User: A lysine on a helix of my target, a DUF2913 family protein from Salmonella enterica, is ringed by three acidic side chains of an antibody Fv. What else forms the interface?

Target: MKGHNSGLRTKLEYIYSCCQKDISKQAAYFRFTRVMEVLKNEGWKGYLLTSAKWKALRRESFGARENFIFMNEADVKVSFNSNGRLIRALELRVSGDIKMAESVFENYYLPVRTEFQDGGRYYFYLFPEQESVSGQG

Starting Fv: VH: EVQLQQSGAELVRPGALVKLSCKASGFPVIDKLIHWVKQRPEQGLEWIGWIDPYDGETIYDPRFRGKASITADTSSNTAYLQLSSLTSEDAAVYYCATDRWTSSGLVYYWGQGTTLTVSA VL: DIQMTQSPSSLFASLGGKVTITCKASQDISKNLAWFQHKPGKGPRLLIHYASDLAPGIPSRFSGSGSGRDYSFSISNLEPEDIATYYCLQDEDLDTFGGGTKLEIK

Predicted starting complex, target first:
């Protein structure tokens, strides 16, 4: 377990980033939670599953037209650091209005790579940013 | 259409072994975790464990380790609960259960229950 | 490993009233908590999952809330059909029922 002695400073920095007016400068975790709120307001059902239920979900048929988005709790906990930055790829399991969901992610500067599975299911992959800012100076 | 049909009531002697069954219909058992629950009238509900029939992984509440053994047979679409070294404390109604994500949300399906009586 | 402390163990209430039941986990369960209604001779009935999400067909007079270790469940506008025993169930690490709350209506 790391970062415990710097927790207050890191928390304050996260809160400050969330107050940025430019969405693209807000912490990735905050933008991700906003995506989930928007989807919920649009009738989507989003769930944070335990690893056992996540494993079993791969076999669940929940209909291609129903707006579901599932996350593995353990993966979310390790994919964002204490500053709210995405540091590992995050897989989401999605059905329903995929184009709407993709658009909401894009609007919050979290573009996803979408892969079709079977049974009306799609996987979204959210990747850490890989750019260097050294070119900017 | 999803149903869990449990085996009939059992009367057994102390020290014996019993194997209860839970046959799934309306879905392949390999697709779902199958849970077992013990119900005694004055003791409430106790979760025994579950099995993932896809790979045979089982998880048990510590109070049932050494007492319960959960298995599944995907070819017969049936899960089983085996109870060993029976005592009066094992007399109960036993349920199997599974959950399913439907278009309307999460739903649980329960078997009708199997009554186990342990007579001296 | 995770212990669930459900309170109270029994309740008496009036028709049309409101009751609240609590469950406290021995450690953070990240809203992996469900509420079940159990009547004699029947399997339990899922009312709420993920701390606050109503199961299909469950009336909105049932509600749940909580996070971390502390969770609550309420029934408003009590009806005779609500006479039952209520259980919380955590499924964060293994599965553990609370001790149950027997609801009686005067």
């Amino acid at each position: 377990m790391k970062g415990h002695n710097s927790g207050l400073r890191t928390k304050l920095e996260y809160i400050y980033s969330c107050c940025q007016k430019d969405i693209s400068k807000q912490a990735a975790y905050f933008r991700f939670t906003r995506v989930m709120e928007v989807l919920k307001n649009e009738g989507w059902k989003g769930y944070l599953l335990t690893s056992a239920k996540w494993k079993a979900l791969r076999r669940e048929s929940f209909g291609a037209r129903e707006n579901f988005i599932f996350m593995n709790e353990a993966d979310v906990k390790v994919s964002f650091n204490s500053n709210g930055r995405l540091i590992r790829a995050l897989e989401l399991r999605v059905s329903g209005d995929i184009k709407m969901a993709e658009s909401v992610f894009e609007n919050y500067y979290l573009p996803v790579r979408t892969e079709f599975q079977d049974g009306g299911r799609y996987y979204f992959y959210l990747f850490p940013e890989q750019e260097s800012v050294s070119g900017q100076g | 259409e999803v149903q869990l049909q449990q085996s009939g009531a059992e009367l057994v002697r102390p020290g014996a072994l019993v194997k209860l069954s839970c046959k799934a219909s309306g879905f392949p058992v390999i697709d779902k975790l199958i849970h077992w629950v013990k119900q005694r009238p004055e003791q409430g509900l106790e979760w025994i464990g579950w099995i993932d029939p896809y790979d045979g992984e089982t998880i048990y509440d510590p109070r049932f380790r050494g007492k319960a053994s959960i298995t599944a047979d995907t070819s017969s679409n049936t899960a089983y609960l085996q109870l060993s070294s029976l005592t009066s404390e094992d007399a109960a109604v036993y349920y199997c259960a599974t959950d399913r994500w439907t278009s309307s949300g999460l739903v649980y399906y329960w078997g009708q229950g199997t009554t186990l009586t342990v007579s001296a | 490993d995770i212990q669930m402390t459900q309170s109270p163990s029994s309740l008496f209430a009036s028709l049309g009233g409101k009751v609240t039941i609590t469950c406290k986990a021995s450690q953070d369960i990240s809203k992996n908590l469900a509420w079940f209604q159990h009547k004699p001779g029947k399997g339990p009935r899922l009312l709420i999952h993920y701390a606050s999400d109503l199961a299909p067909g469950i009336p909105s007079r049932f509600s749940g809330s909580g996070s971390g270790r502390d969770y609550s469940f309420s029934i408003s506008n009590l009806e005779p059909e609500d006479i039952a025993t209520y259980y919380c169930l955590q499924d964060e690490d293994l599965d553990t029922f609370g001790g149950g709350t027997k609801l009686e209506i005067k």

Model: That is target Lys55, paired with heavy Asp52, Asp55 and Glu57, numbering each chain sequentially. Heavy Trp101 lies against target Tyr47, Glu60 and Phe70, and the light chain also meets Tyr47. All structures and outcomes here are computed predictions, untested by experiment.

User: Would you expect heavy Y54E/S103D with light D53E to help the Fv engage the target?

Model: Yes, it is predicted to help, and this variant becomes the parent. Heavy Glu54 trades tyrosine packing for a salt bridge to target Arg59. In CDR-H3, heavy Asp103 hydrogen-bonds to the target's Gly63 backbone, where serine made only glancing contacts. Light Glu53 loosens against target Tyr47. No single mutation can take the credit.

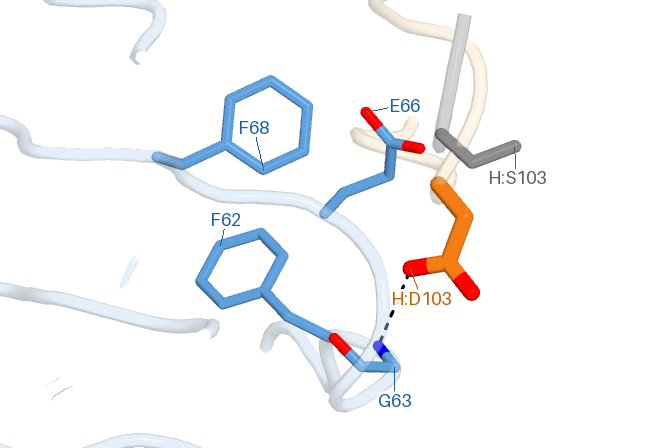
Heavy S103D, old side chain gray and new orange, with target Phe62, Gly63, Glu66 and Phe68 in blue. Only one of the repeated predictions is pictured each time, with dashes for its possible hydrogen bonds; only those that persist from model to model count as bonds in the text.

User: Is it true that heavy D103R would leave binding unaffected?

Model: No, predicted binding drops. Arginine leaves target Gly63 and Glu66 for Gly43 and Phe68, and heavy Trp101 loses target Phe62. The shorter aspartate seems to fit this loop better, and it stays.

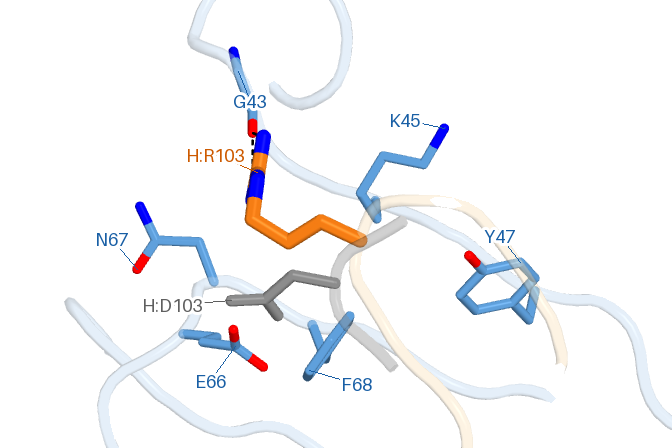
Heavy D103R near target Gly43, Glu66 and Phe68, with the parent laid onto the new pose.

User: Predict the outcome of heavy G105W on complex formation.

Model: It is predicted to be strongly disfavoured. This CDR-H3 glycine only grazes target Phe68, and the variant cannot be placed reliably. There may be no room for an indole.

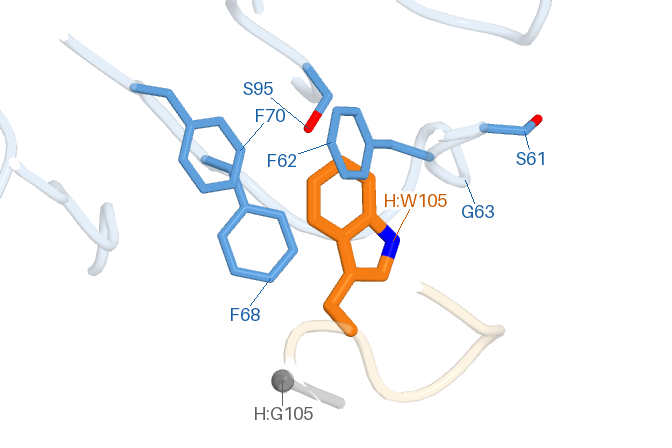
Heavy G105W laid onto the parent's pose, near target Phe62, Phe68 and Phe70.

User: Does heavy D103E make a better or a worse binder?

Model: A worse one, by prediction. Glutamate keeps the charge but loses the hydrogen bond to target Gly63 and sits near the acidic Glu66. Length apparently matters here.

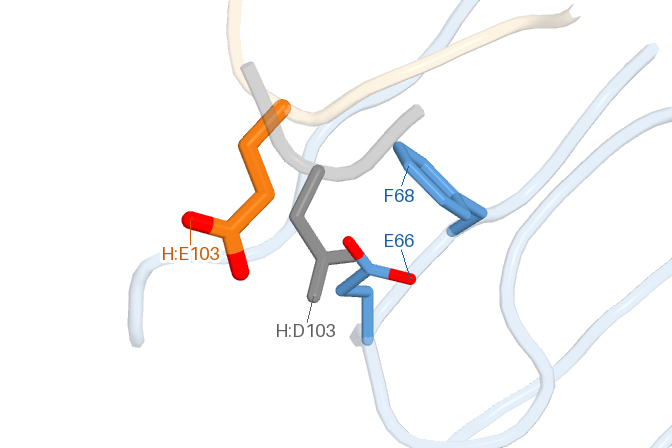
Heavy D103E near target Glu66 and Phe68, with the parent laid onto the new pose.

User: Does the heavy R100K variant enhance binding?

Model: No, modelled binding is essentially unaltered, so arginine stays. Either side chain at this CDR-H3 position only brushes target Glu60 in these poses, so little seems at stake.

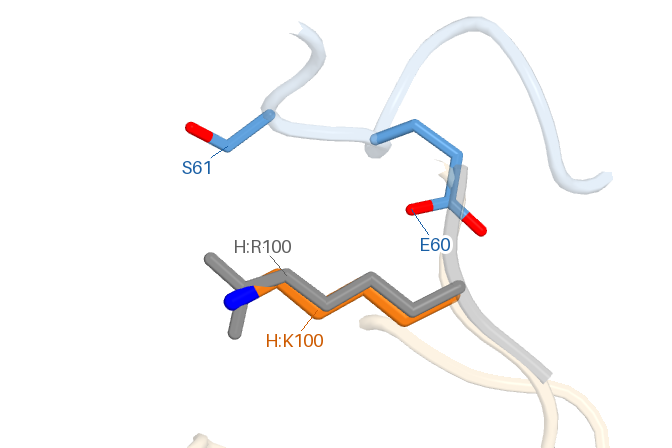
Heavy R100K beside target Glu60 and Ser61.

User: Would you expect heavy D31E/D52W/D103V to help engagement?

Model: No, it is expected to hinder it severely, and no dependable pose emerges. In the parent, heavy Asp31 pairs with target Arg59, heavy Asp52 with target Lys55, and heavy Asp103 hydrogen-bonds to target Gly63. Disturbing any of these could be responsible.

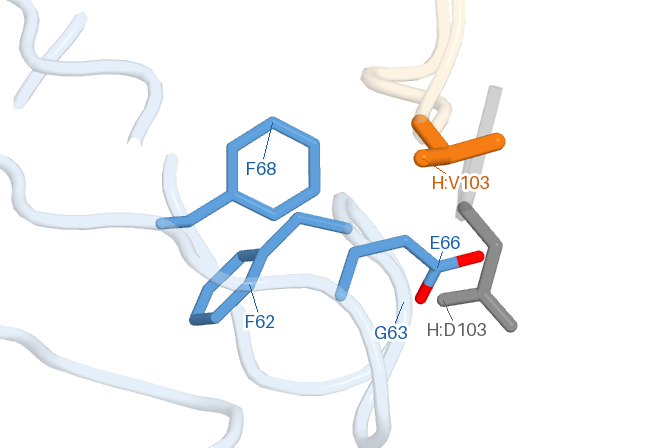
Heavy D103V with target Phe62, Gly63, Glu66 and Phe68.

User: Is it true that heavy W101L would leave binding unaffected?

Model: No, computed binding falls sharply, and the pose becomes uncertain. The parent's tryptophan nestles among target Tyr47, Leu57, Glu60, Phe62, Phe68 and Phe70. Leucine is hydrophobic too, but probably too small to span this largely aromatic patch.

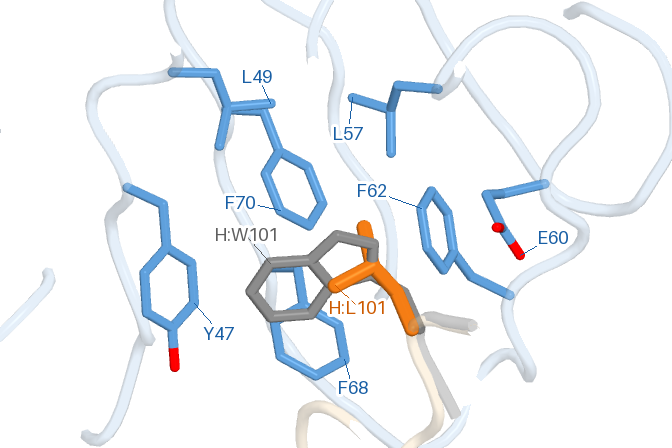
Heavy W101L laid onto the parent's pose, among target Tyr47, Leu57, Phe62 and Phe70.

User: Predict how heavy D99Y affects complex formation.

Model: It is predicted to be favoured, making this the new parent. The CDR-H3 aspartate formed a salt bridge with target Lys53, whereas tyrosine rests against both Lys53 and Ala56. Heavy Trp50, Asp52 and Glu57 also close around target Lys55. The added packing seems to outweigh the lost charge pair.

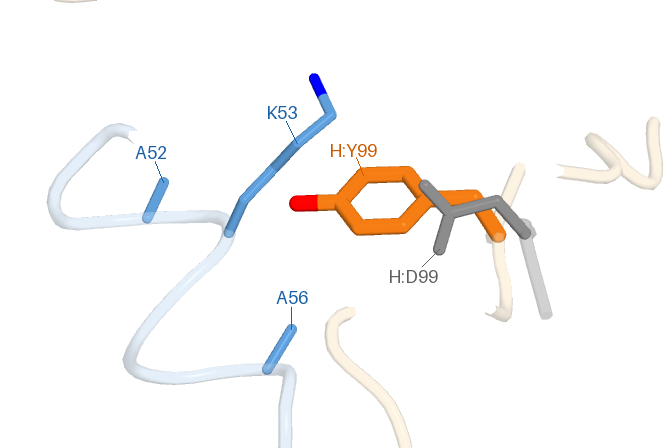
Heavy D99Y with target Ala52, Lys53 and Ala56.

User: Is the binder better or worse with light E92K?

Model: It is predicted to be worse. This CDR-L3 glutamate pairs with target Lys77 but lies near target Glu73. Lysine pairs with Glu73 and lies near Lys77, exchanging one like-charge neighbour for another. Light Ser30 also loses its hydrogen bond to Glu73, which may tip the balance.

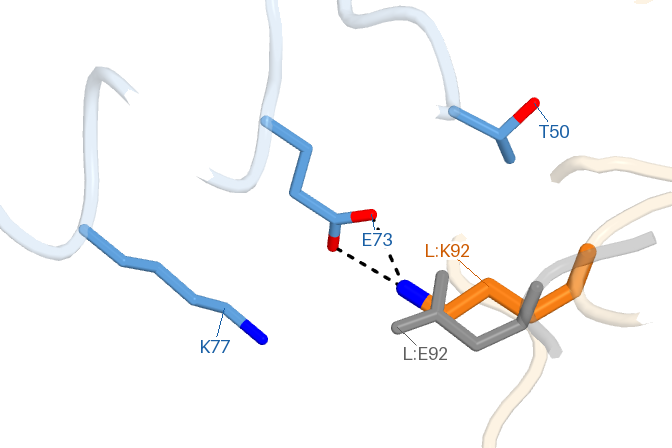
Light E92K with target Thr50, Glu73 and Lys77.

User: Does the light Y50E variant enhance binding?

Model: Yes, it enhances predicted binding and is carried forward. In CDR-L2, the tyrosine merely skimmed target Leu48, while glutamate settles against target Tyr47. That closer fit may explain the gain.

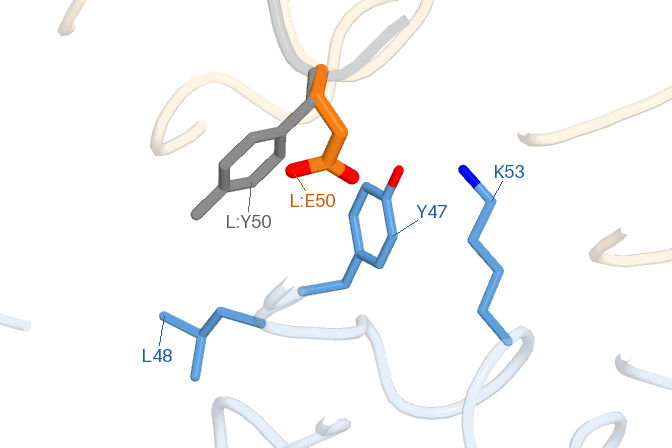
Light Y50E with target Tyr47, Leu48 and Lys53.

User: Would you expect heavy K32H to help engagement?

Model: No, modelled engagement seems unaffected, and lysine stays. Both side chains at this CDR-H1 position make only faint contact around target Arg58 and Ser61.

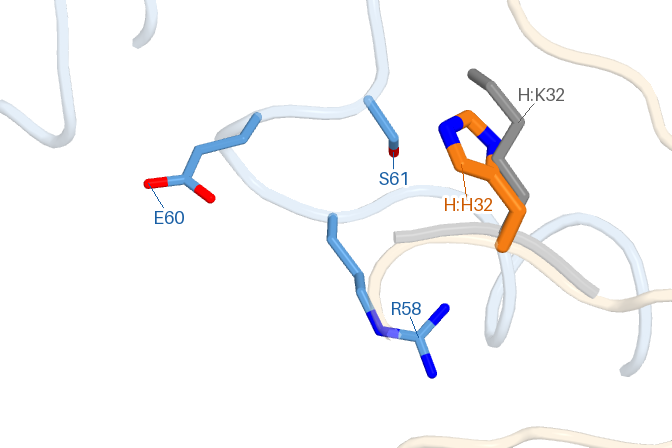
Heavy K32H with target Arg58, Glu60 and Ser61.

User: Is it true that heavy D55A would leave binding unaffected?

Model: No, binding is expected to drop. Alanine cannot keep this CDR-H2 salt bridge to target Lys55, and heavy Glu57 loses its packing there too. The neighbouring acids apparently cannot compensate.

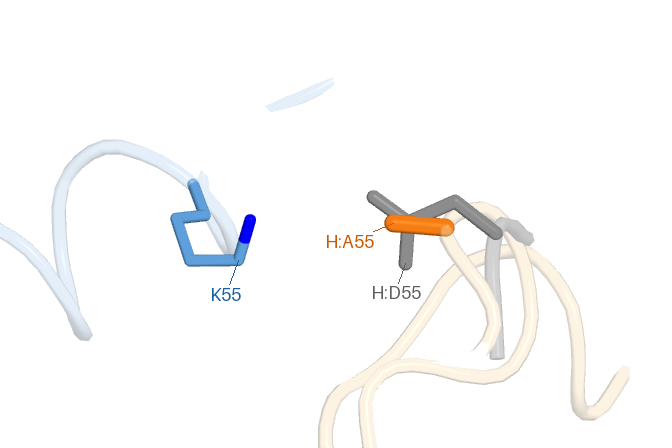
Heavy D55A beside target Lys55.

User: Predict the outcome of heavy K32R/E54Y with light E50Y.

Model: Complex formation is predicted to be disfavoured. Heavy Arg32 stays peripheral. Heavy Tyr54 lies along target Arg58 and Arg59 but lacks the salt bridge that the parent's glutamate now makes with Arg58. Light Tyr50 hardly reaches target Tyr47, and light Glu53 loses its hydrogen bond there. Undoing light Y50E plausibly contributes, though the effects are not separated.

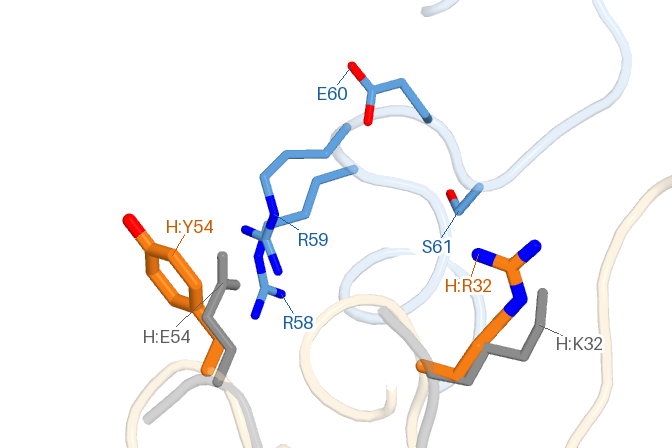
Heavy K32R/E54Y with target Arg58, Arg59, Glu60 and Ser61.

User: Does heavy L33A give a better or a worse binder?

Model: A far worse one, as modelled. This CDR-H1 leucine covers Ala52 and Ala56 on the target helix, while alanine scarcely reaches Ala56. CDR-H2 also loses packing against target Lys55 and Arg58, suggesting that leucine helps seat its neighbours.

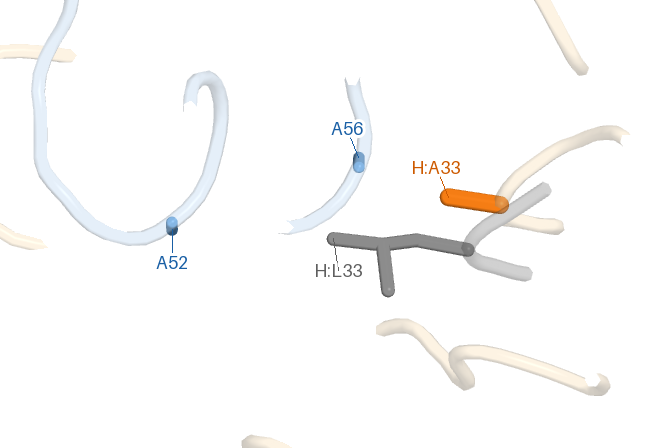
Heavy L33A with target Ala52 and Ala56.

User: Does the heavy T102S variant enhance binding?

Model: No, predicted binding is about the same, so threonine stays. Neither residue makes much contact from this CDR-H3 position. Shifts elsewhere may cancel: heavy Lys32 gains a salt bridge to target Glu60, for example, while heavy Trp101 loses contacts with target Phe62 and Gly63.

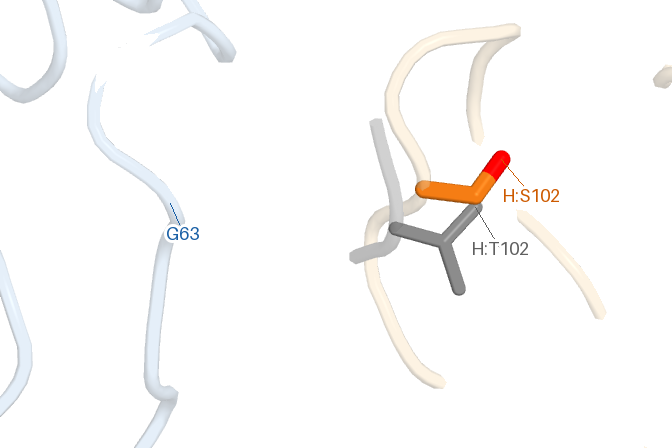
Heavy T102S beside target Gly63.

User: Would you expect heavy L33T to help engagement?

Model: No, it is predicted to hinder it greatly. Threonine gives up target Ala52 and only grazes Ala56, and heavy Trp50, Asp52 and Tyr99 lose packing against the same helix. Like alanine, it is probably too short.

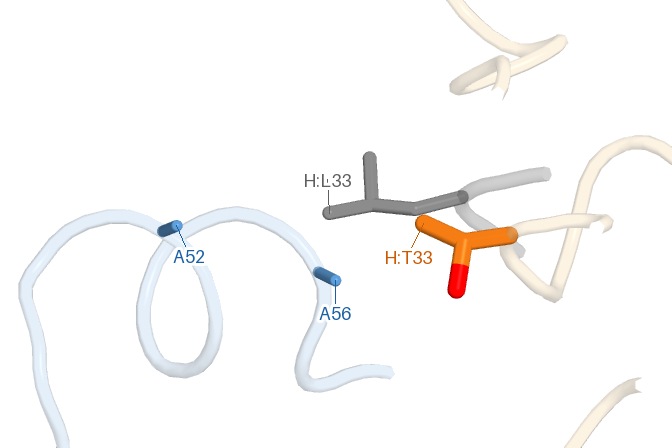
Heavy L33T with target Ala52 and Ala56.

User: Which design comes out best overall?

Model: The one carrying heavy Y54E/D99Y/S103D and light Y50E/D53E. It is predicted to bind far better than the start, with a confidently modelled interface.

Final Fv: VH: EVQLQQSGAELVRPGALVKLSCKASGFPVIDKLIHWVKQRPEQGLEWIGWIDPEDGETIYDPRFRGKASITADTSSNTAYLQLSSLTSEDAAVYYCATYRWTDSGLVYYWGQGTTLTVSA VL: DIQMTQSPSSLFASLGGKVTITCKASQDISKNLAWFQHKPGKGPRLLIHEASELAPGIPSRFSGSGSGRDYSFSISNLEPEDIATYYCLQDEDLDTFGGGTKLEIK

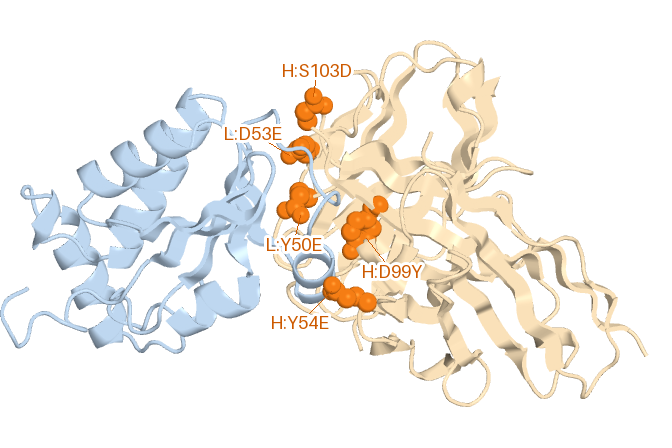
The final complex, target pale blue and binder pale orange, with side chains that differ from the start as orange spheres.

User: What does this target want from a binder?

Model: The predictions favour a large aromatic, heavy Trp101, in the patch around target Tyr47, Phe62 and Phe70. Along the target's Ala52 to Ala56 helix, they favour side chains long enough to cover it, as heavy Leu33 and Tyr99 do.

Acids suit the surrounding positions. Heavy Asp52, Asp55 and Glu57 encircle target Lys55, and heavy Glu54 meets target Arg58, though only Asp55 is tested alone among these. Light Glu50 is preferred to tyrosine beside target Tyr47, and light Glu92 to lysine near target Glu73 and Lys77. At heavy 103, aspartate fares better than the longer glutamate or arginine.

Heavy 32, 100 and 102 tolerate the single mutations tried, without predicted gain. The predictions argue against shrinking heavy 33 or 101, putting bulk at heavy Gly105, or stripping an acid from the ring around target Lys55.